The site on this glutathione peroxidase from Cellvibrionales poses a problem of mixed chemistry. It is built mostly from loops, in which aromatic rings and a methionine lie among polar backbone groups and charged side chains. A binder has to cover the nonpolar surface while paying for any water it displaces from the polar groups.

Target sequence: MKPLIALAALTLAQVTYAACPEYMQGEYRKLHSKEMVNICELMENKTVLVVNTASHCGFTSQFKGLEALHKKYQAKGLVVVGFASDDFKQEDADEEKAAEICYLNYGVTFTMLSPTAVTGDKANALFKALAEQSEQPKWNFNKYLLGKDGKVIEHFGSMTKPDSAKLAAAIDKAL

Starting binder sequence: GEEEEDERAEEAEQYFELFARLFRQAQNADGDAAGAAAGEENYRLMKQLFDKMQEILENDEDNQEMIRFLFQQYLRLLQ

Computed backbone of the complex, before any changes:
Amino acid sequence: MKPLIALAALTLAQVTYAACPEYMQGEYRKLHSKEMVNICELMENKTVLVVNTASHCGFTSQFKGLEALHKKYQAKGLVVVGFASDDFKQEDADEEKAAEICYLNYGVTFTMLSPTAVTGDKANALFKALAEQSEQPKWNFNKYLLGKDGKVIEHFGSMTKPDSAKLAAAIDKAL
Amino acid sequence: GEEEEDERAEEAEQYFELFARLFRQAQNADGDAAGAAAGEENYRLMKQLFDKMQEILENDEDNQEMIRFLFQQYLRLLQ
């Protein structure tokens, strides 16, 4: 007697599981959009550069450098993702308007996510995990290089430019 | 070269972390006290940190520009 139980076994084999650690799961709204981004789909099995950002013309060199880094390494498997945050209070109504113009004029194409907390008890799950594995960001434009397993390889402060030799060498090693 | 620039940026990072902490303290003292009441001691230390970082980063135009921008924002808090 061949039981239909074999079909149940096949259905269990078809279940797909998220490969990401719990802290890399969830949906975040894309900056200046209604589109939702599943960060596990974006980041799983990838070398990832996670950056906490502020949209402000005073940070033009950071955004320009991050875009160049994204374009240089995208085909090699690097994902660059920016988490906007107001935790460091770098917003001014006039400056916000100017930052939108500067942001659009540099044509940032890496994924930018809507403002969330990145420090303290209210930090999103990813930044809580980054703080536990390394340290929380102390200012805007801290950079965290994650390996394909979602763990922090290295944390870089605000003074480490996106076009620095140090950051490029770390990315080259991690890819 | 690029390795010297990275070493200078790493050196400046220590000063920048203190600068950023003091900046946040000034922000949290609020706008009502932002002018002269922000404290001459806070300004003196912020100015020393700014000058030191500009010296360390003399060949790093991008980081110098970002620090100048931030110091200008700090001065606006004092007004």

All structures and effects on binding described here come from computation rather than experiment.

The binder, a 79-residue miniprotein, meets the site mainly with its first and third helices. Helix 1 runs from the target's Ala165 and Lys166 past Met159 and Trp139 to Phe88 and Lys89, while helix 3 lies against Phe59, Met159 and Lys161. Each design makes one substitution in the binder and is compared with the working design, the best up to that point, which initially is the starting sequence.

F16Q, in helix 1, is predicted to weaken binding greatly. The original phenylalanine rests against the target's Trp139, Ser158 and Met159, whereas the glutamine design cannot be placed on the target with confidence. A flexible, polar amide is probably a poor replacement for a ring that spans these nonpolar side chains. Phe16 stays.

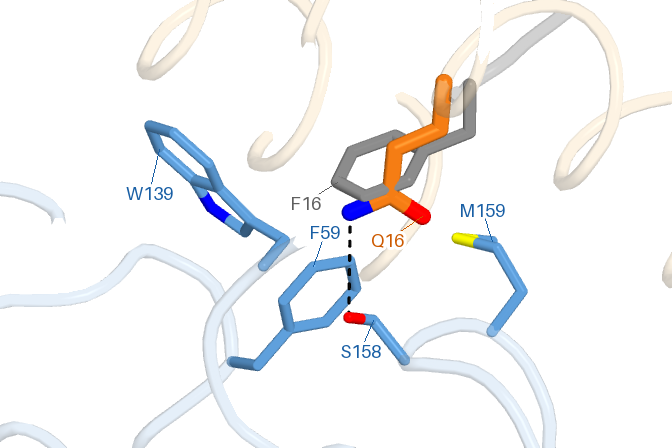
F16Q near the target's Phe59, Trp139, Ser158 and Met159, with the old side chain gray, the new one orange and target residues blue. In every panel, a dashed line is a polar contact in that particular model; the text follows the consensus of the predictions, so the two can differ.

With F23I, two turns further along, predicted affinity is essentially unchanged. Isoleucine lies against the target's Trp139 as phenylalanine does, although the binder's Leu70 loses touch with the target's Phe59. This contact seems not to require an aromatic ring. The working design keeps Phe23.

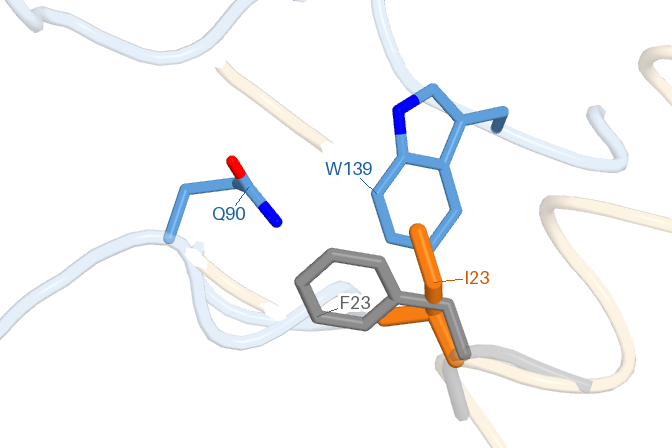
F23I with the target's Gln90 and Trp139.

E13L, also in helix 1, sharply decreases predicted affinity. Glutamate packs against the target's Gly157 and Met159 and hydrogen-bonds to the backbone of Ser158 and Met159. Leucine has no side-chain group able to make those bonds, and no reliable binding arrangement emerges. Covering loop backbone without satisfying it may be costly, and Glu13 is retained.

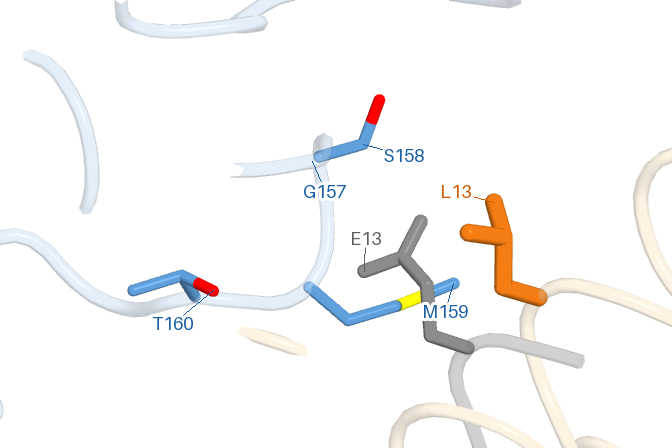
E13L beside the target loop from Gly157 to Thr160.

Near the start of helix 1, D6L is computed to be unfavorable. Aspartate lies against the target's Lys166 and hydrogen-bonds to its backbone, but leucine finds no lasting contact, and the binder's Glu2 also comes away from the target's Ala165. The short polar side chain appears to tether this end of the helix, and it remains in place.

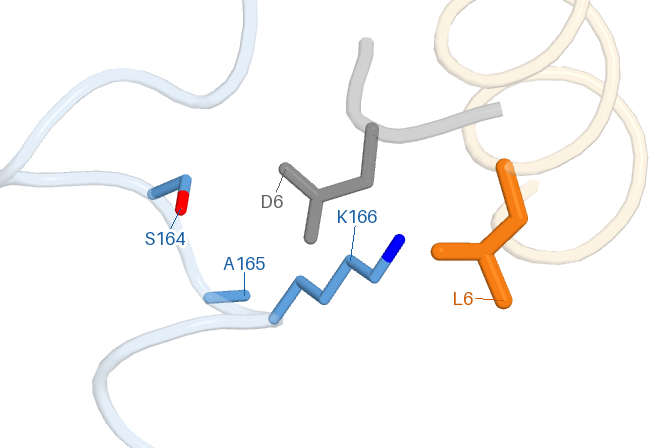
D6L with the target's Ser164, Ala165 and Lys166.

R24Q is predicted to be neutral. Like arginine, glutamine at this helix 1 position packs against the target's Phe88 and Trp139, which suggests that the length of the side chain matters more than its charge. The binder's Gln27 loses its hydrogen bond to the target's Phe88 backbone, among other shifts that have no evident net effect. Arg24 is kept.

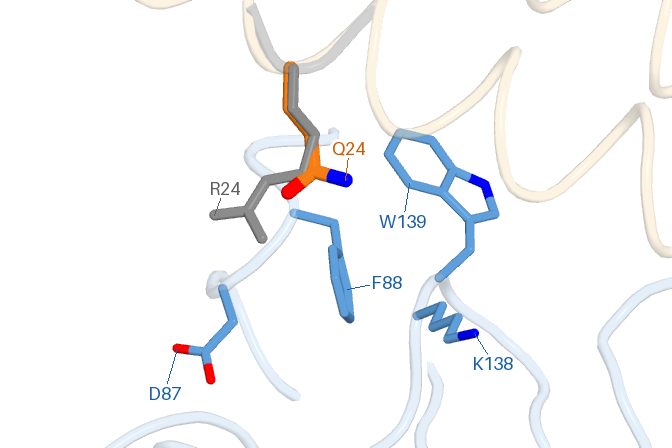
R24Q among the target's Asp87, Phe88, Lys138 and Trp139.

In helix 3, L70W is predicted to be deleterious. Leucine sits against the target's Phe59 and Trp139, and tryptophan touches both and reaches Gln90 as well. However, the binder's Arg24, Gln27 and Phe69 lose contacts with the target's Trp139, Phe88 and Phe59, respectively. The bulky indole may gain its own packing at the expense of neighboring parts of the interface. It is not adopted.

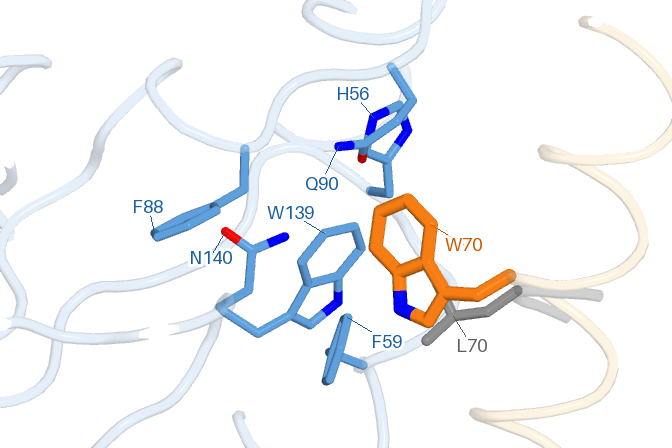
L70W near the target's His56, Phe59, Gln90 and Trp139.

With L70E, predicted affinity increases. Glutamate still packs against the target's Trp139, and although it gives up leucine's contact with Phe59, it hydrogen-bonds to Gln90, Trp139 and the backbone of Gly58. Meanwhile, the binder's Phe16 picks up a contact with the target's Phe59. The likely explanation is that this aromatic-lined patch also holds hydrogen-bond donors, which a carboxylate can satisfy and leucine cannot. Glu70 enters the working design.

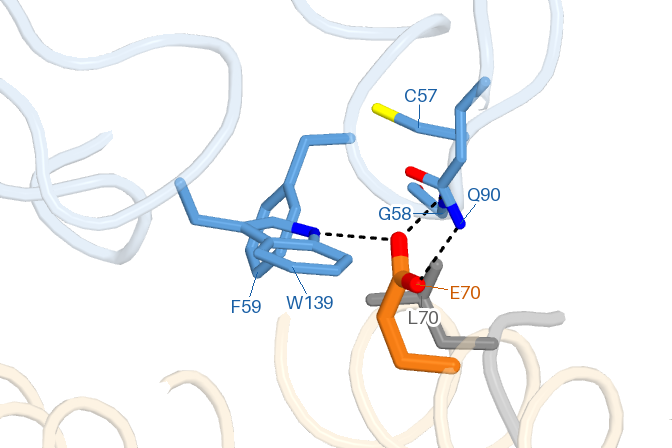
L70E with the target's Cys57, Gly58, Phe59, Gln90 and Trp139.

E13N leaves predicted affinity about where it is. Asparagine reproduces glutamate's packing on the target's Gly157 and Met159 and its hydrogen bonds to the Ser158 and Met159 backbone, adding a bond to Thr160. Taken with the leucine result, this points to hydrogen bonding, rather than negative charge, as the requirement here. Glu13 stays.

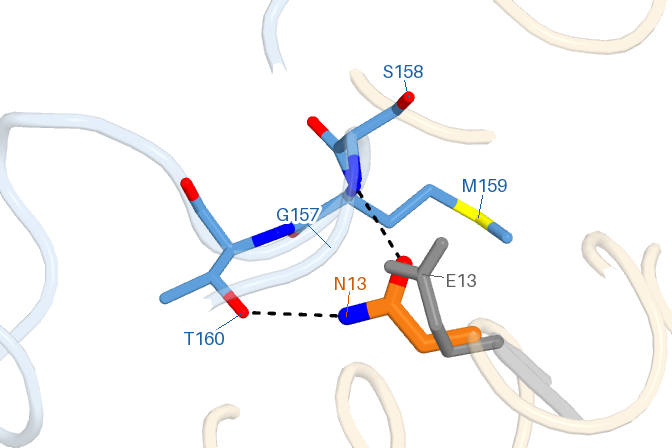
E13N alongside the target's Gly157, Ser158, Met159 and Thr160.

At the beginning of helix 3, D62E is computed to make no appreciable difference. Either acid forms a salt bridge with the target's Lys161. The longer glutamate also packs against that lysine but approaches the like-charged Asp163 of the target, so the two effects may cancel. The binder retains Asp62.

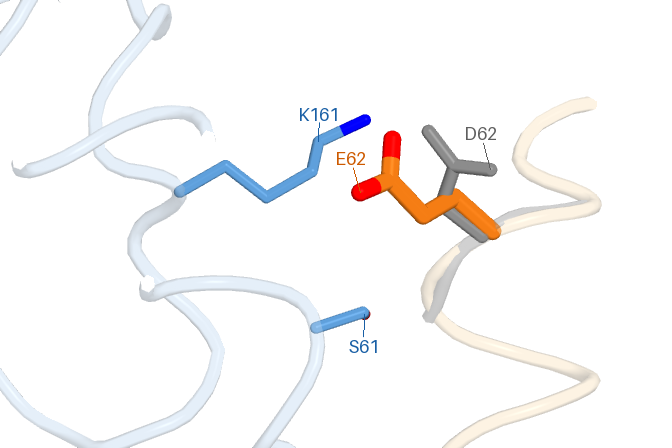
D62E with the target's Ser61 and Lys161.

E70R is computed to be strongly unfavorable. Arginine keeps the packing against the target's Trp139 but forms none of glutamate's hydrogen bonds to Gly58, Gln90 and Trp139. The binder's Phe16 also leaves the target's Phe59, and Arg24 loses its hold on Asp87 and Phe88. A large cation that donates hydrogen bonds seems badly matched to a patch that calls for an acceptor. Glu70 remains.

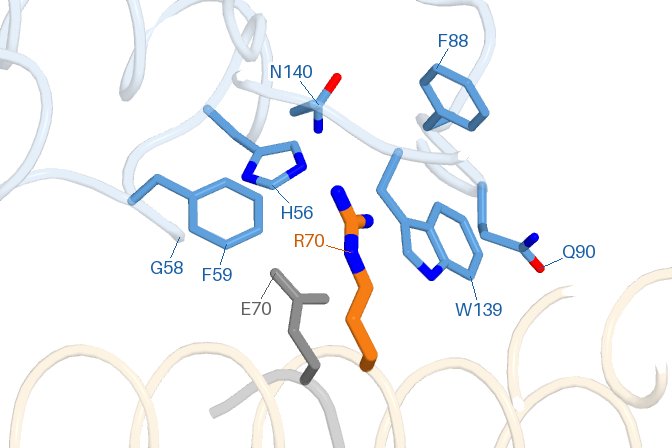
E70R near the target's Gly58, Phe59, Gln90 and Trp139.

For E17D, in helix 1, the predicted effect is negligible. Glutamate lies against the target's Lys138 but close to the negatively charged Glu135. The shorter aspartate avoids that approach and forms a salt bridge with Lys138. These contacts do not explain the absence of a gain, and the working design keeps Glu17.

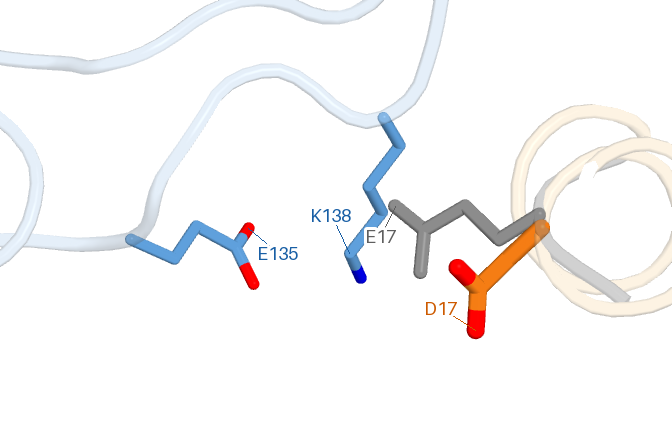
E17D with the target's Glu135 and Lys138.

A12I is predicted to weaken binding severely. Both residues touch the target's Met159 from helix 1, and with isoleucine the binder's Glu13 even gains hydrogen bonds to the target's Thr160. Toward the start of the helix, however, Glu5 loses its salt bridge to the target's Lys161, and Asp6 loses both its packing and its backbone hydrogen bond at Lys166. The larger, β-branched side chain may shift the helix on the target. Ala12 is retained.

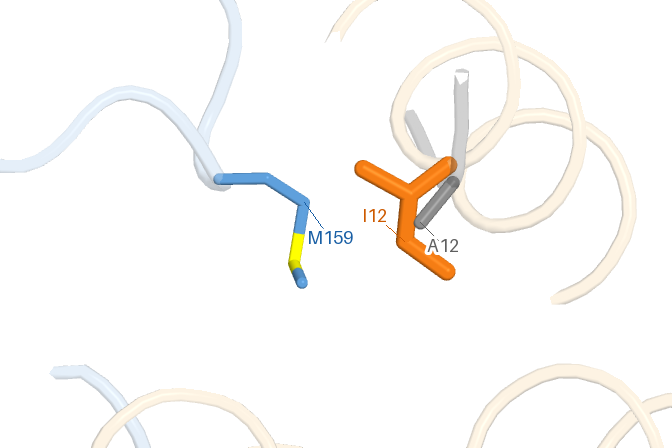
A12I next to the target's Met159.

Further along helix 1, N28D is predicted to be neutral. Asparagine only grazes the target's Lys89 in the working design, whereas aspartate forms a salt bridge with it. An ion pair at the margin of an interface competes with water, which may be why it adds so little. Asn28 stays.

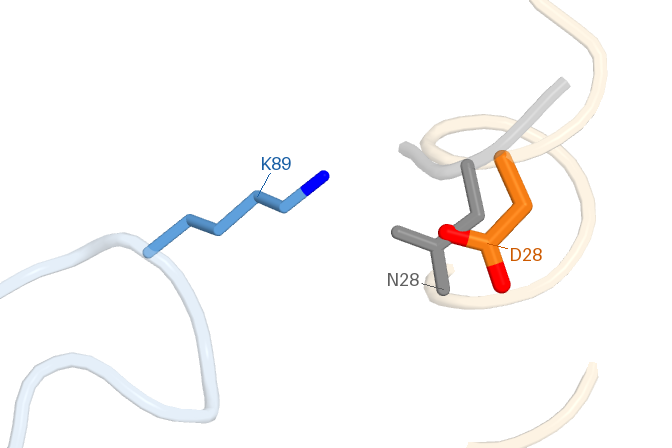
N28D with the target's Lys89.

E13A decreases predicted affinity. Alanine makes only glancing contact with the target's Met159 and loses glutamate's packing on Gly157 and its backbone hydrogen bonds. The binder's Asp6 also stops packing against the target's Lys166. Because alanine adds no bulk, the result suggests that the lost interactions matter in their own right. The substitution is dropped.

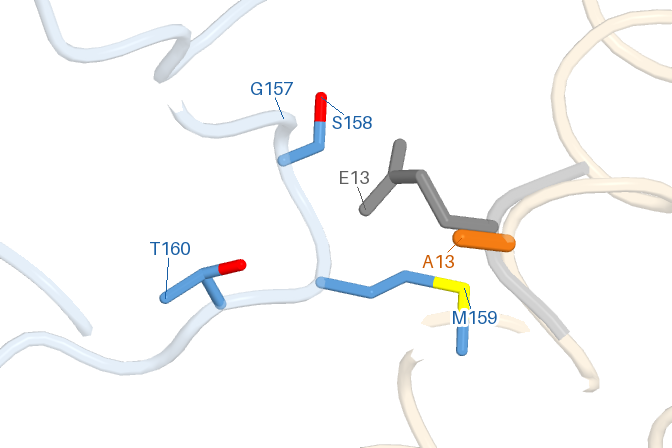
E13A near the target's Gly157, Ser158, Met159 and Thr160.

At the binder's amino terminus, E2M has little effect on predicted affinity. Methionine settles against the target's Ala165, which glutamate only brushes. So small a nonpolar contact, made from a helix end that is likely to fray, probably contributes little. Glu2 is kept.

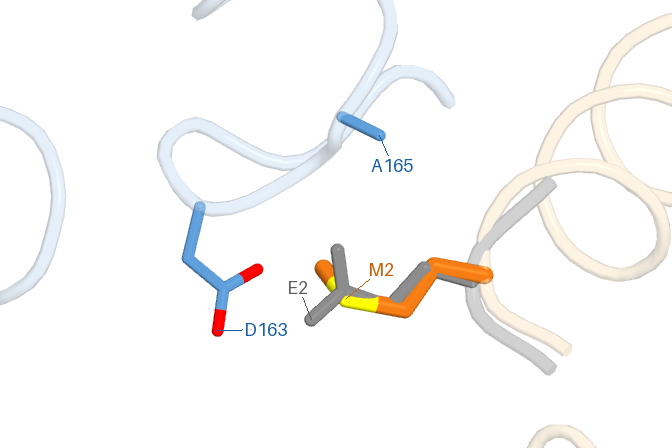
E2M with the target's Asp163 and Ala165.

E13I is predicted to be deleterious. Isoleucine packs on the target's Met159, but the Gly157 contact and the backbone hydrogen bonds disappear, and the binder's Glu5 and Asp6 release the target's Lys161 and Lys166. Nonpolar packing again seems unable to replace hydrogen bonding to this loop, although the contacts do not show why leucine fares worse than isoleucine. Glu13 remains.

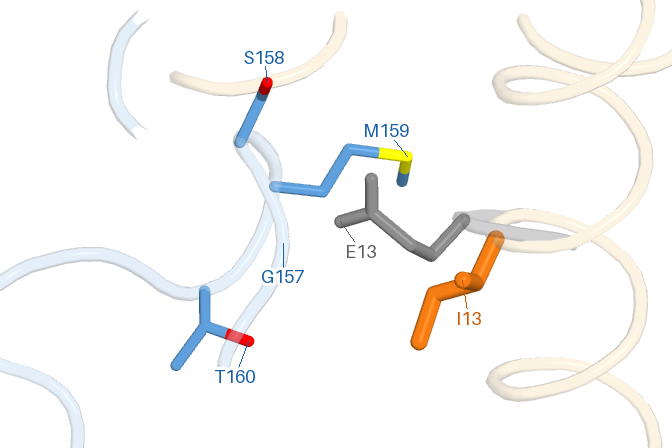
E13I beside target residues Gly157 to Thr160.

N63L, in helix 3, is predicted to strengthen binding. Asparagine packs on the target's Met159 and hydrogen-bonds to its backbone, while leucine forgoes that bond and packs against both Met159 and Lys161. In addition, the binder's Met66 reaches the target's Gln62 and Glu70 packs against Gly58 and Phe59, although Ala12 loses contact with Met159. Here, in contrast to position 13, nonpolar contact and perhaps a better-seated helix appear to outweigh a bond to the backbone. Leu63 joins Glu70 in the working design.

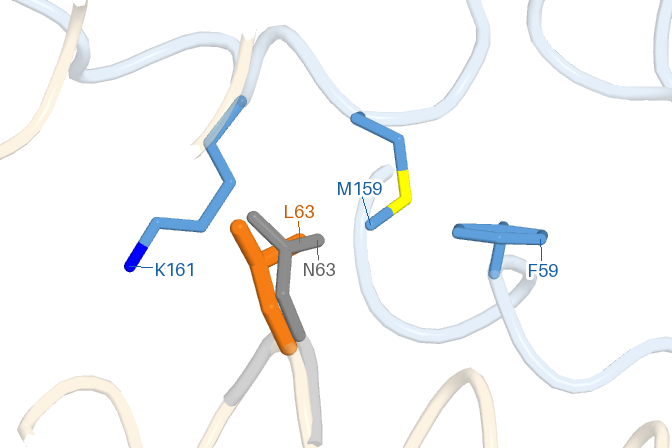
N63L with the target's Phe59, Met159 and Lys161.

One turn along helix 3, M66Q is computed to be neither favorable nor unfavorable. Methionine lies against the target's Gly58, Phe59 and Gln62. Glutamine preserves the packing on Gly58 and Phe59 and hydrogen-bonds to Ser61 and Gln62, but the binder's Asp62 loses its salt bridge to the target's Lys161. The gains and losses may offset each other, and Met66 is retained.

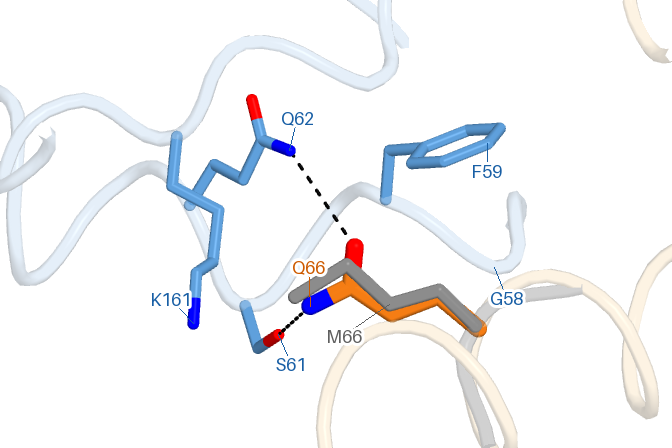
M66Q among the target's Gly58, Phe59, Ser61, Gln62 and Lys161.

The best design overall carries L70E and N63L. Its predicted affinity is higher than that of the starting binder, and its interface is modelled with confidence.

Final binder sequence: GEEEEDERAEEAEQYFELFARLFRQAQNADGDAAGAAAGEENYRLMKQLFDKMQEILENDEDLQEMIRFEFQQYLRLLQ

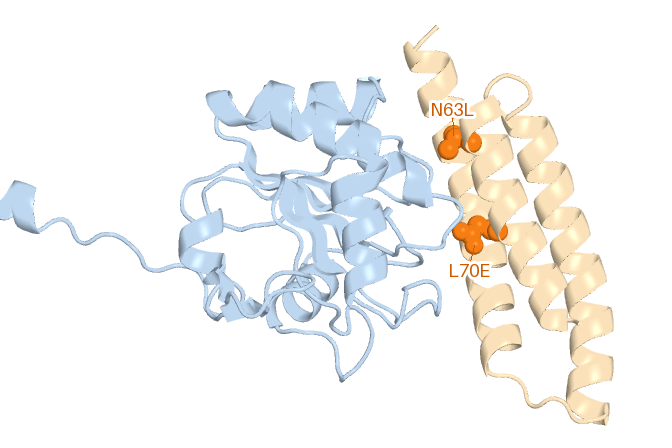
The final complex, with the target pale blue, the binder pale orange and the side chains that differ from the start as orange spheres.

For this target, the predictions favor a binder that covers Phe59, Trp139 and Met159 with nonpolar side chains while satisfying the polar groups beside them. The nonpolar contact comes from binder residues such as Phe16 and Leu63, with a small alanine preferred over isoleucine at position 12. Glutamate at position 70 engages the target's Gly58, Gln90 and Trp139. Glutamate or asparagine at position 13 bonds to the backbone of the target's Ser158 and Met159, and aspartate at position 6 bonds to that of Lys166.

Binder positions 2, 17, 23, 24, 28, 62 and 66 each tolerate the alternative tested, and added salt bridges at 17 and 28 bring no predicted gain. The choices to avoid, according to the predictions, are glutamine at 16, nonpolar residues at 6 or 13, added bulk at 12, and tryptophan or arginine at 70.